# Swapping side chains in a minibinder against a Planctomycetota protein

The starting design is a 78-residue minibinder with a short strand, a long loop and two helices. Its target is a regulator of ribonuclease activity B domain-containing protein from Planctomycetota.

Target sequence: MQFPSDENGDVLRSMFESGMDLTAAYDIDFEHIFPDLQSAERMCERTAPLGHHPELRELNEPDYTRQGFYYEVRVCVRIVPTHADITRLEQELGHLAESCGGQADGWGVLQD

Starting design: SPPFPFIWSKKRLEGISPITAAERALPRIAKAIRRRKEEVGGSDPDALRYLEEQERQTKEEERRLWEAIRREEEAERQ

The binder's strand lies near target residues Trp107 to Gln111, and its loop runs past target Asp105 and Tyr64. Its first helix faces a largely acidic surface, while its second reaches target Pro62 and Arg66.

All structures and outcomes here come from computed predictions, not measurements. Every swap is in the binder, and each design is compared with the parent sequence, the best one so far.

## Isoleucine 7 to leucine, arginine 12 to glutamate, alanine 32 to leucine

Problem: Would this design bind the target more weakly than the parent sequence, or more strongly?

Solution: Far more weakly, the prediction says, and no reliable pose emerges. Ile7 and Ala32 only graze the target, but the loop's Arg12 forms a salt bridge with target Glu90 and rests against target Asp105. Glutamate is plausibly repelled there, though its effect is not isolated.

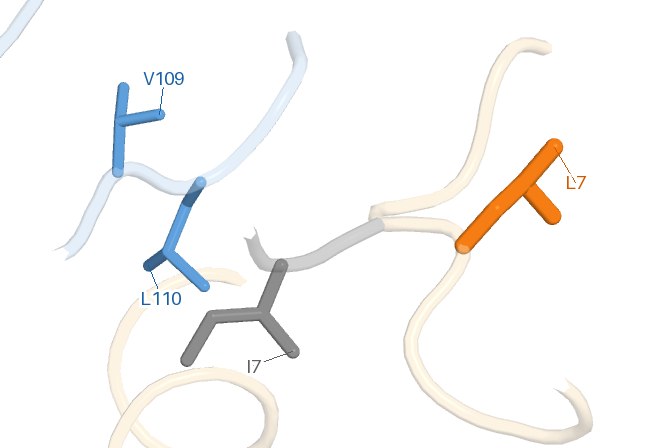
Isoleucine 7 to leucine on the parent's pose near target Val109 and Leu110, with the old side chain gray, the new one orange and target residues blue. Each close-up shows one of several predicted models, with close polar atoms joined by dashes; the description keeps to bonds found in a majority of the models.

## Lysine 11 to tyrosine, arginine 28 to leucine

Problem: True or false: these swaps strengthen binding.

Solution: False; predicted binding gets much weaker. Tyr11 loses the lysine's salt bridge to target Glu31. In the first helix, Leu28 still meets target Arg74 but no longer target Asp29, and second-helix contacts also slip. Removing positive charge beside acidic residues may be the cost.

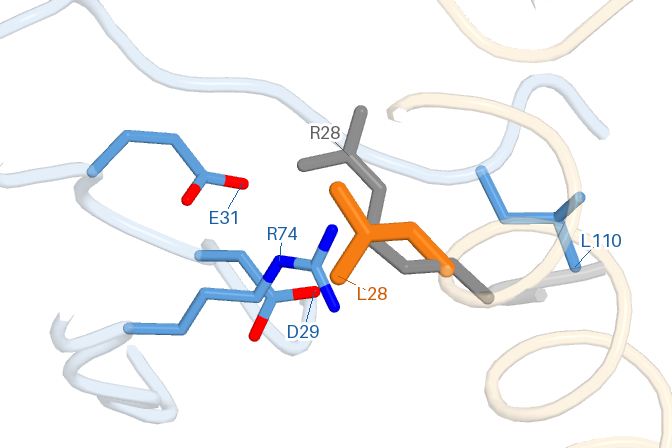
Arginine 28 to leucine, with target Asp29, Glu31 and Arg74.

## Arginine 24 to glutamate, alanine 32 to leucine, glutamate 76 to leucine

Problem: Assess whether these swaps damage binding.

Solution: They do; modelled binding suffers badly, leaving the placement uncertain. Arg24, in the first helix, bridges target Glu31, Glu72 and Asp105, a cluster likely to repel glutamate. Leu76 also cannot keep the salt bridge to target Arg66.

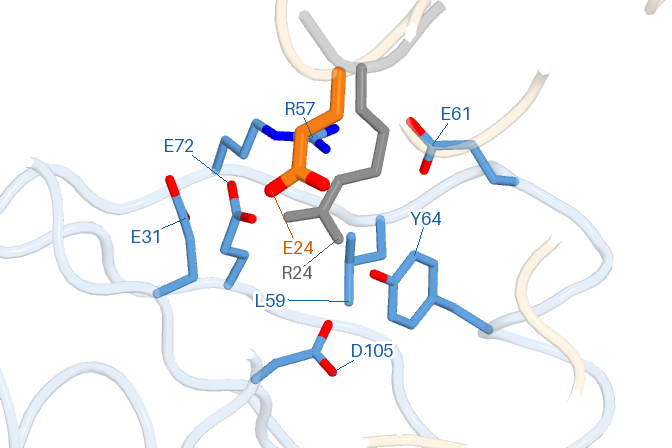
Arginine 24 to glutamate, with target Glu31, Glu72 and Asp105.

## Tryptophan 8 to proline, lysine 10 to glycine

Problem: Would this design bind more weakly or more strongly?

Solution: More weakly, by prediction. Gly10 trades the lysine's salt bridges with target Glu7 and Glu90 for a backbone hydrogen bond to Glu7. Pro8, like the tryptophan, only brushes the target, but proline generally suits strands poorly. Either swap could be responsible.

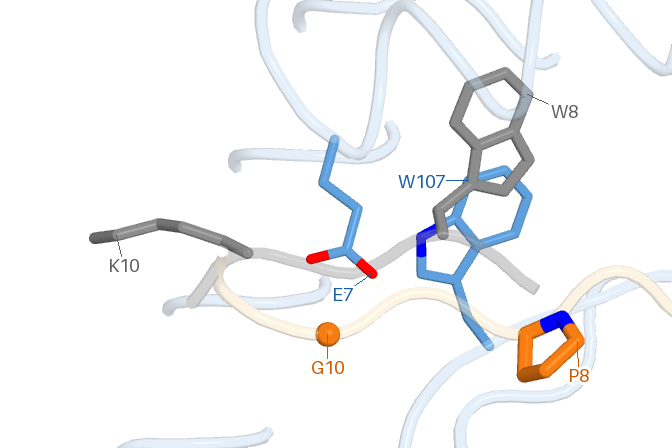
Tryptophan 8 to proline and lysine 10 to glycine near target Glu7 and Trp107, with the old binder laid onto the new pose.

## Lysine 10 to arginine, arginine 12 to glutamate, isoleucine 69 to methionine

Problem: True or false: this design binds more tightly.

Solution: False; computed binding falls steeply. Arg10 keeps the charge but not the salt bridges, Glu12 finds no lasting partner, and Met69 leaves target Pro62. The pose shifts, pulling binder Leu13 from target Ile33, Tyr64 and Gln67. The charge reversal may unseat the loop.

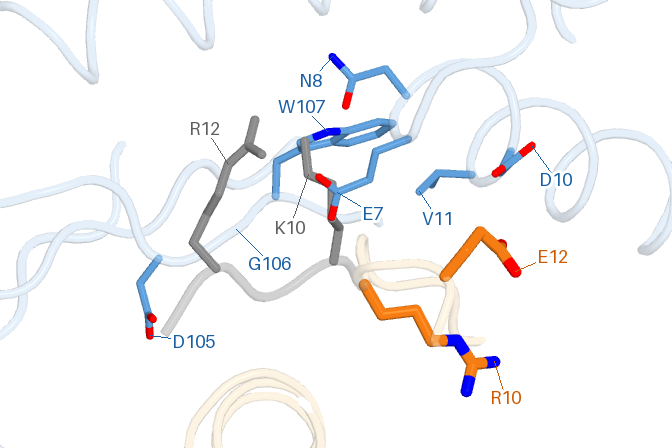
Lysine 10 to arginine and arginine 12 to glutamate, near target Glu7 and Asp105.

## Lysine 11 to glutamate, glutamate 14 to glutamine

Problem: Assess whether these loop swaps harm binding.

Solution: They do; predicted binding suffers. The binder sits differently, without the salt bridge from position 11 to target Glu31 or the backbone hydrogen bond from position 14 to target Gln67. Repulsion between binder Glu11 and the acidic surface is a reasonable suspect.

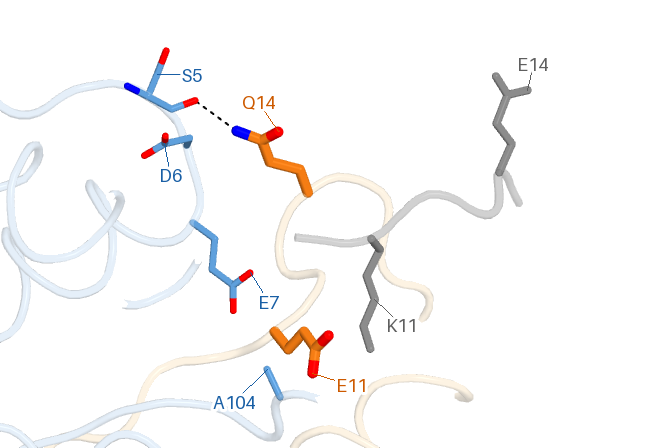
Lysine 11 to glutamate and glutamate 14 to glutamine near target Asp6 and Glu7, with the old binder laid onto the new pose.

## Phenylalanine 6 to leucine, lysine 10 to arginine, lysine 11 to leucine

Problem: Would these swaps weaken binding or strengthen it?

Solution: They are predicted to weaken it greatly. In a different pose, the strand's Leu6 rests against target Leu110, but neither Arg10 nor Leu11 holds the target. The new hydrophobic contact apparently cannot make up for the lysines' salt bridges.

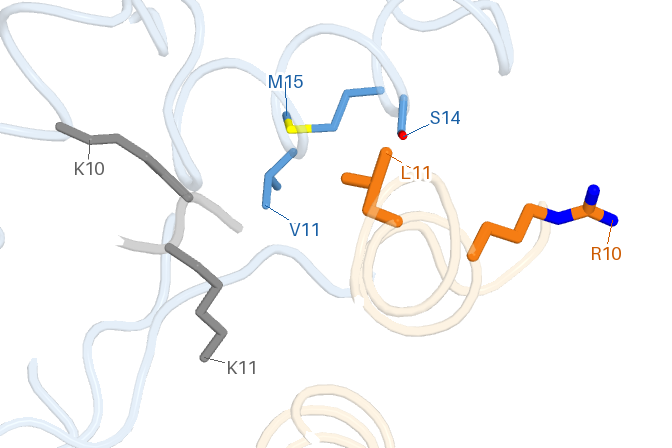
Lysine 10 to arginine and lysine 11 to leucine near target Val11, Ser14 and Met15, with the old binder laid onto the new pose.

## Serine 9 to threonine, isoleucine 16 to histidine, threonine 20 to isoleucine

Problem: True or false: these swaps improve binding.

Solution: False; predicted binding is far weaker, with no trustworthy pose. Ser9 lightly touches target Trp107, while Ile16 and Thr20 sit against target Asp63 and Tyr64. Isoleucine lacks the hydroxyl that lets Thr20 hydrogen-bond to Asp63, and histidine makes position 16 more polar. Both could matter.

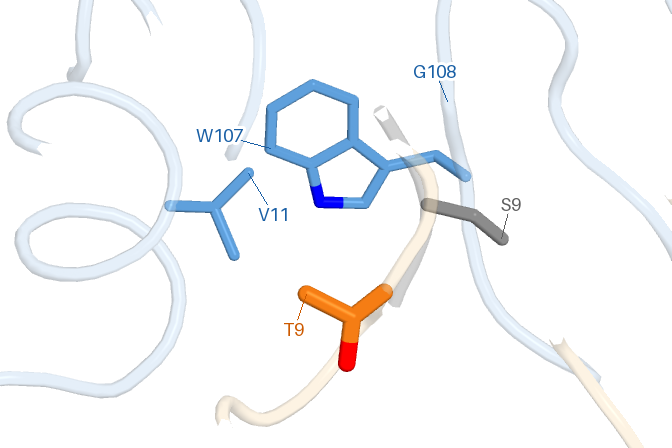
Serine 9 to threonine, with target Val11, Trp107 and Gly108.

## Phenylalanine 4 to glutamate, isoleucine 7 to methionine, arginine 28 to isoleucine

Problem: Assess whether this combination damages binding.

Solution: It does; modelled binding declines. Glu4 gains a backbone hydrogen bond to target Gln111, and Met7 reaches target Met15 and pairs backbones with target Val109. However, Ile28 loses target Asp29, and binder Arg24 and Trp66 draw back from target Glu61. These losses may outweigh the gains.

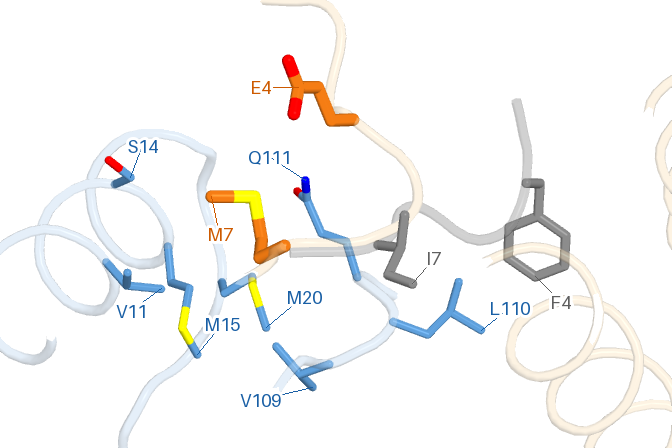
Isoleucine 7 to methionine and phenylalanine 4 to glutamate, with target Met15, Val109 and Gln111.

## Phenylalanine 4 to tyrosine, lysine 10 to arginine, arginine 12 to methionine

Problem: Would this design hold the target more loosely or more tightly?

Solution: Much more loosely, the prediction suggests, and its position is unresolved. Phe4 has no steady contact to lose, whereas Lys10 and Arg12 both pair with target Glu90. Neutral methionine cannot form that bridge, so avoiding repulsion at position 12 may not be enough.

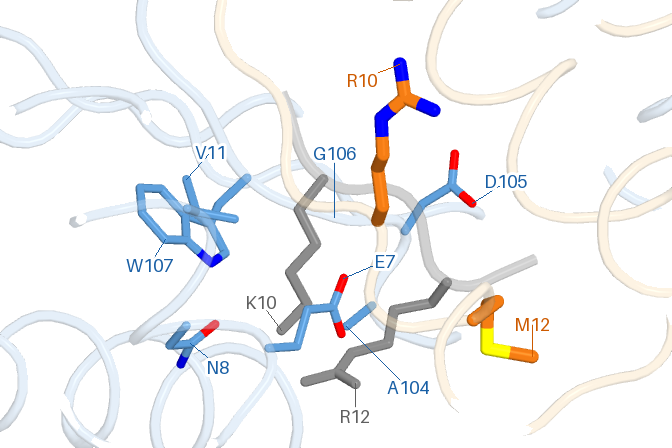
Lysine 10 to arginine and arginine 12 to methionine, with target Glu7 and Asp105.

## Phenylalanine 4 to isoleucine, glutamate 76 to arginine

Problem: True or false: this pair strengthens binding.

Solution: True, predicted binding improves. Ile4, just before the strand, gains a hydrophobic contact with target Leu110, and binder Trp8 settles against target Trp107. Arg76 lies against target Arg66, exchanging a salt bridge for like charges, so a better-seated strand is the easier explanation. Both swaps enter the parent sequence.

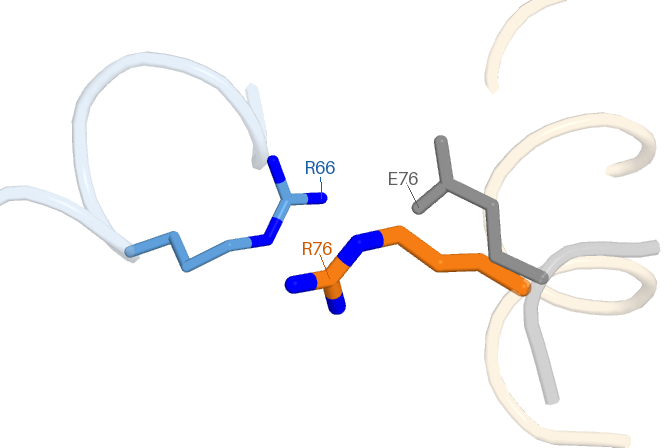
Glutamate 76 to arginine, beside target Arg66.

## Isoleucine 7 to aspartate, leucine 13 to aspartate, glutamate 73 to tryptophan

Problem: Assess whether these swaps hurt binding.

Solution: They do; computed binding drops sharply, and no dependable pose remains. In the parent sequence, Ile7 contacts target Met15, and Leu13 nestles among target Ile33, Tyr64 and Phe69. Burying aspartate at such oily sites is probably costly. Trp73 also forfeits a salt bridge to target Arg66.

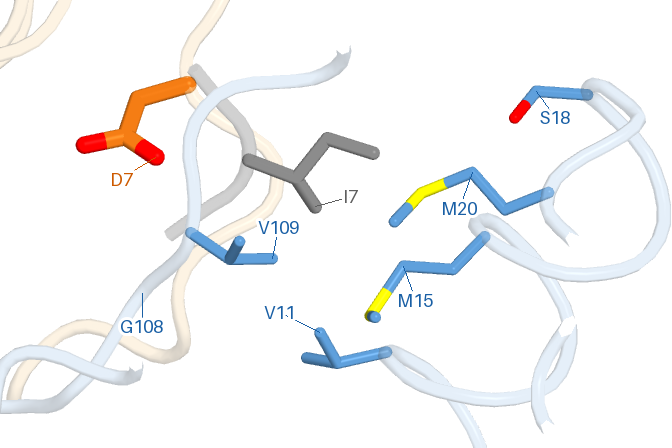
Isoleucine 7 to aspartate, with target Val11, Met15 and Val109.

## Serine 9 to threonine, isoleucine 16 to valine

Problem: Would this design bind more weakly or more strongly?

Solution: Probably neither; the predictions are roughly equal. Thr9 preserves the serine's hydrogen bonds to the backbone of target Trp107 and adds contact with target Val11. Val16 still meets target Asp63 and Tyr64. Both keep the original chemistry, and the parent sequence stays unchanged.

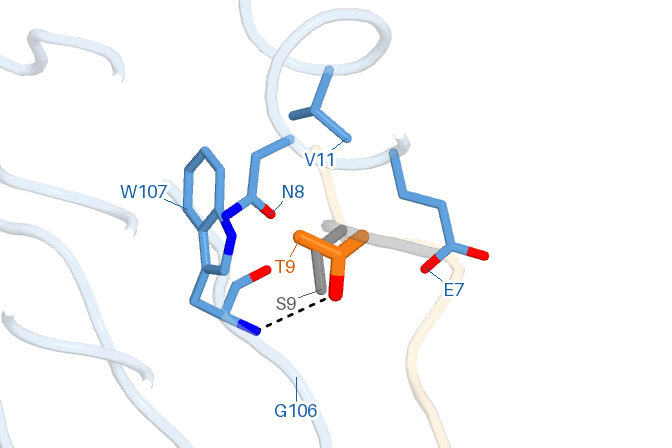
Serine 9 to threonine, with target Val11 and Trp107.

## Proline 5 to threonine, alanine 21 to leucine, glutamate 67 to arginine

Problem: True or false: these swaps tighten binding.

Solution: True, modelled binding improves. Thr5 keeps the strand's backbone pairing with target Gln111 and adds a further hydrogen bond to it, which may explain the gain. Positions 21 and 67 make no lasting target contact before or after, though they could act indirectly. All three carry forward.

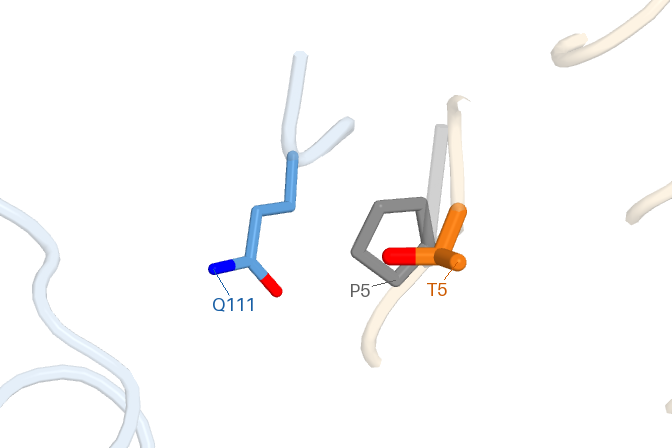
Proline 5 to threonine, beside target Gln111.

## Serine 9 to tyrosine, threonine 20 to tyrosine, glutamate 73 to glutamine

Problem: Assess whether this design loses binding strength.

Solution: It does; the predicted loss is large and the pose uncertain. Ser9 and Thr20 hydrogen-bond at close range to target Trp107 and Asp63, respectively, and tyrosine may be too bulky for either spot. Gln73 also lacks the charge to bridge target Arg66.

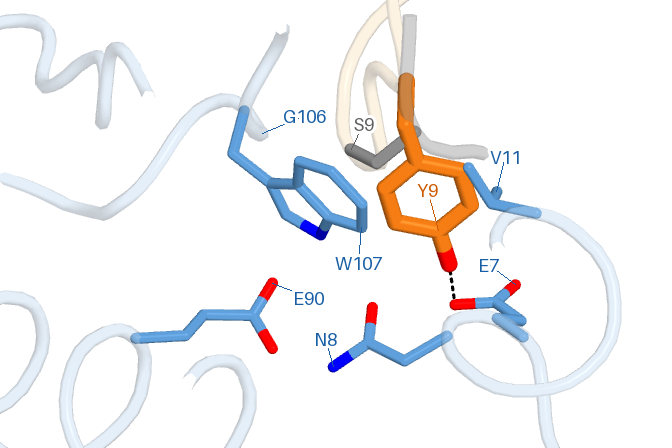
Serine 9 to tyrosine, with target Glu7, Val11 and Trp107.

## Lysine 10 to glutamate, arginine 24 to leucine, arginine 36 to glutamate

Problem: Would these swaps make binding weaker or stronger?

Solution: Far weaker, as modelled. The binder takes another pose, in which Leu24 loses the arginine's whole network and Glu10 only skims target Val11. Glu36 pairs with target Arg74 instead of Asp112, but sits near target Asp29. Shedding so much positive charge probably suits this acidic face poorly.

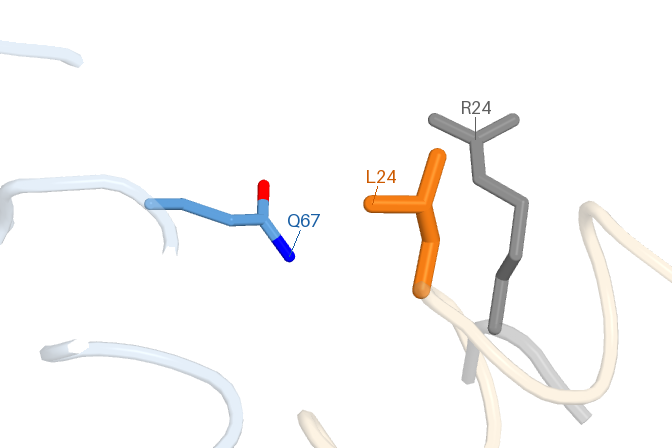
Arginine 24 to leucine near target Gln67, with the old binder laid onto the new pose.

## Isoleucine 4 to glutamine, phenylalanine 6 to isoleucine, arginine 24 to phenylalanine

Problem: True or false: this combination strengthens binding.

Solution: False; predicted binding gets far weaker, without a convincing placement. Ile4 contacts target Asp112 and Phe6 covers target Gly108 to Leu110, so both swaps may disturb the strand. Phenylalanine also cannot supply Arg24's salt bridges, the likeliest loss.

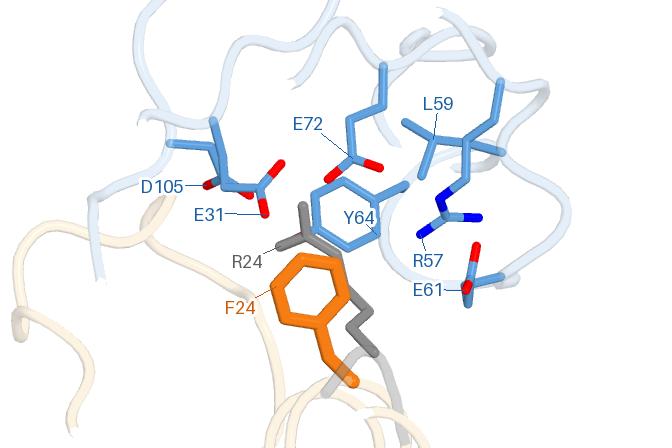
Arginine 24 to phenylalanine, with target Glu31, Glu72 and Asp105.

## Phenylalanine 6 to tyrosine, isoleucine 16 to valine, alanine 68 to isoleucine

Problem: Assess whether these swaps damage binding.

Solution: They don't; predicted binding improves. Tyr6 keeps the ring against target Gly108 to Leu110 and adds a hydrogen bond to target Asp29, a plausible source of the gain. Val16 retains target Tyr64 but not Asp63, and position 68 has no steady target contact either way. All three are kept.

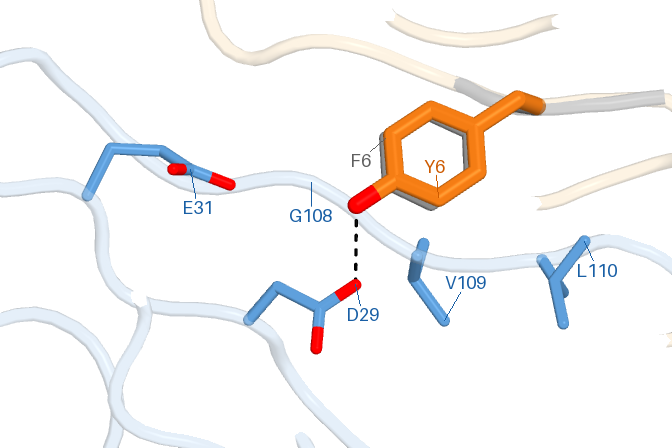
Phenylalanine 6 to tyrosine, with target Asp29, Val109 and Leu110.

## The resulting design

That last design is the best overall, with a confidently modelled interface and far better predicted binding than the start. It carries Ile4, Thr5, Tyr6, Val16, Leu21, Arg67, Ile68 and Arg76.

Final sequence: SPPITYIWSKKRLEGVSPITLAERALPRIAKAIRRRKEEVGGSDPDALRYLEEQERQTKEEERRLWRIIRREEEARRQ

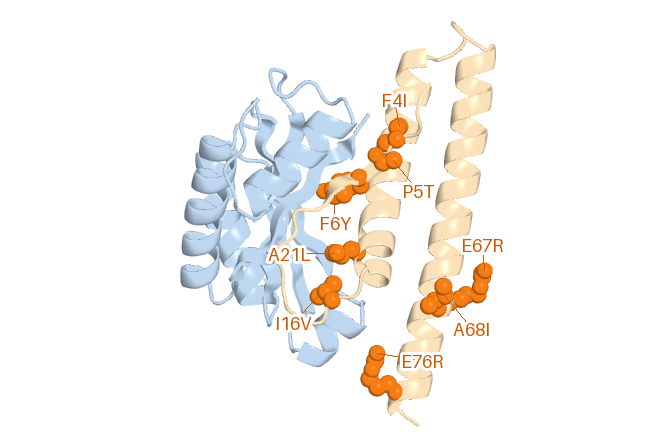
The final complex, with the target pale blue, the binder pale orange and side chains that differ from the start as orange spheres.

## What this target wants from a binder

Swaps always come in groups here, so preferences at single positions are inferences.

The predictions favor a binder strand paired with target Trp107 to Gln111. Every improving design includes a swap in or beside it: isoleucine at 4, threonine at 5 or tyrosine at 6. They also favor hydrophobic residues at binder positions 7, 13 and 16, and small hydroxyl side chains at 9 and 20.

On the acidic surface they favor positive charge, especially binder Arg24 and Arg28, which in the final design both bridge target Glu31 and Glu72. Binder Lys10, Lys11 and Arg12 also seem worth keeping, although their starting salt bridges do not persist. The second helix rests on target Asn60 to Pro62 through Trp66, Ile69 and Glu73, with Glu73 also bridging target Arg66.

The predictions disfavor acidic or hydrophobic replacements for those basic residues, aspartate at the oily sites, proline at position 8, and bulky rings at 9 and 20.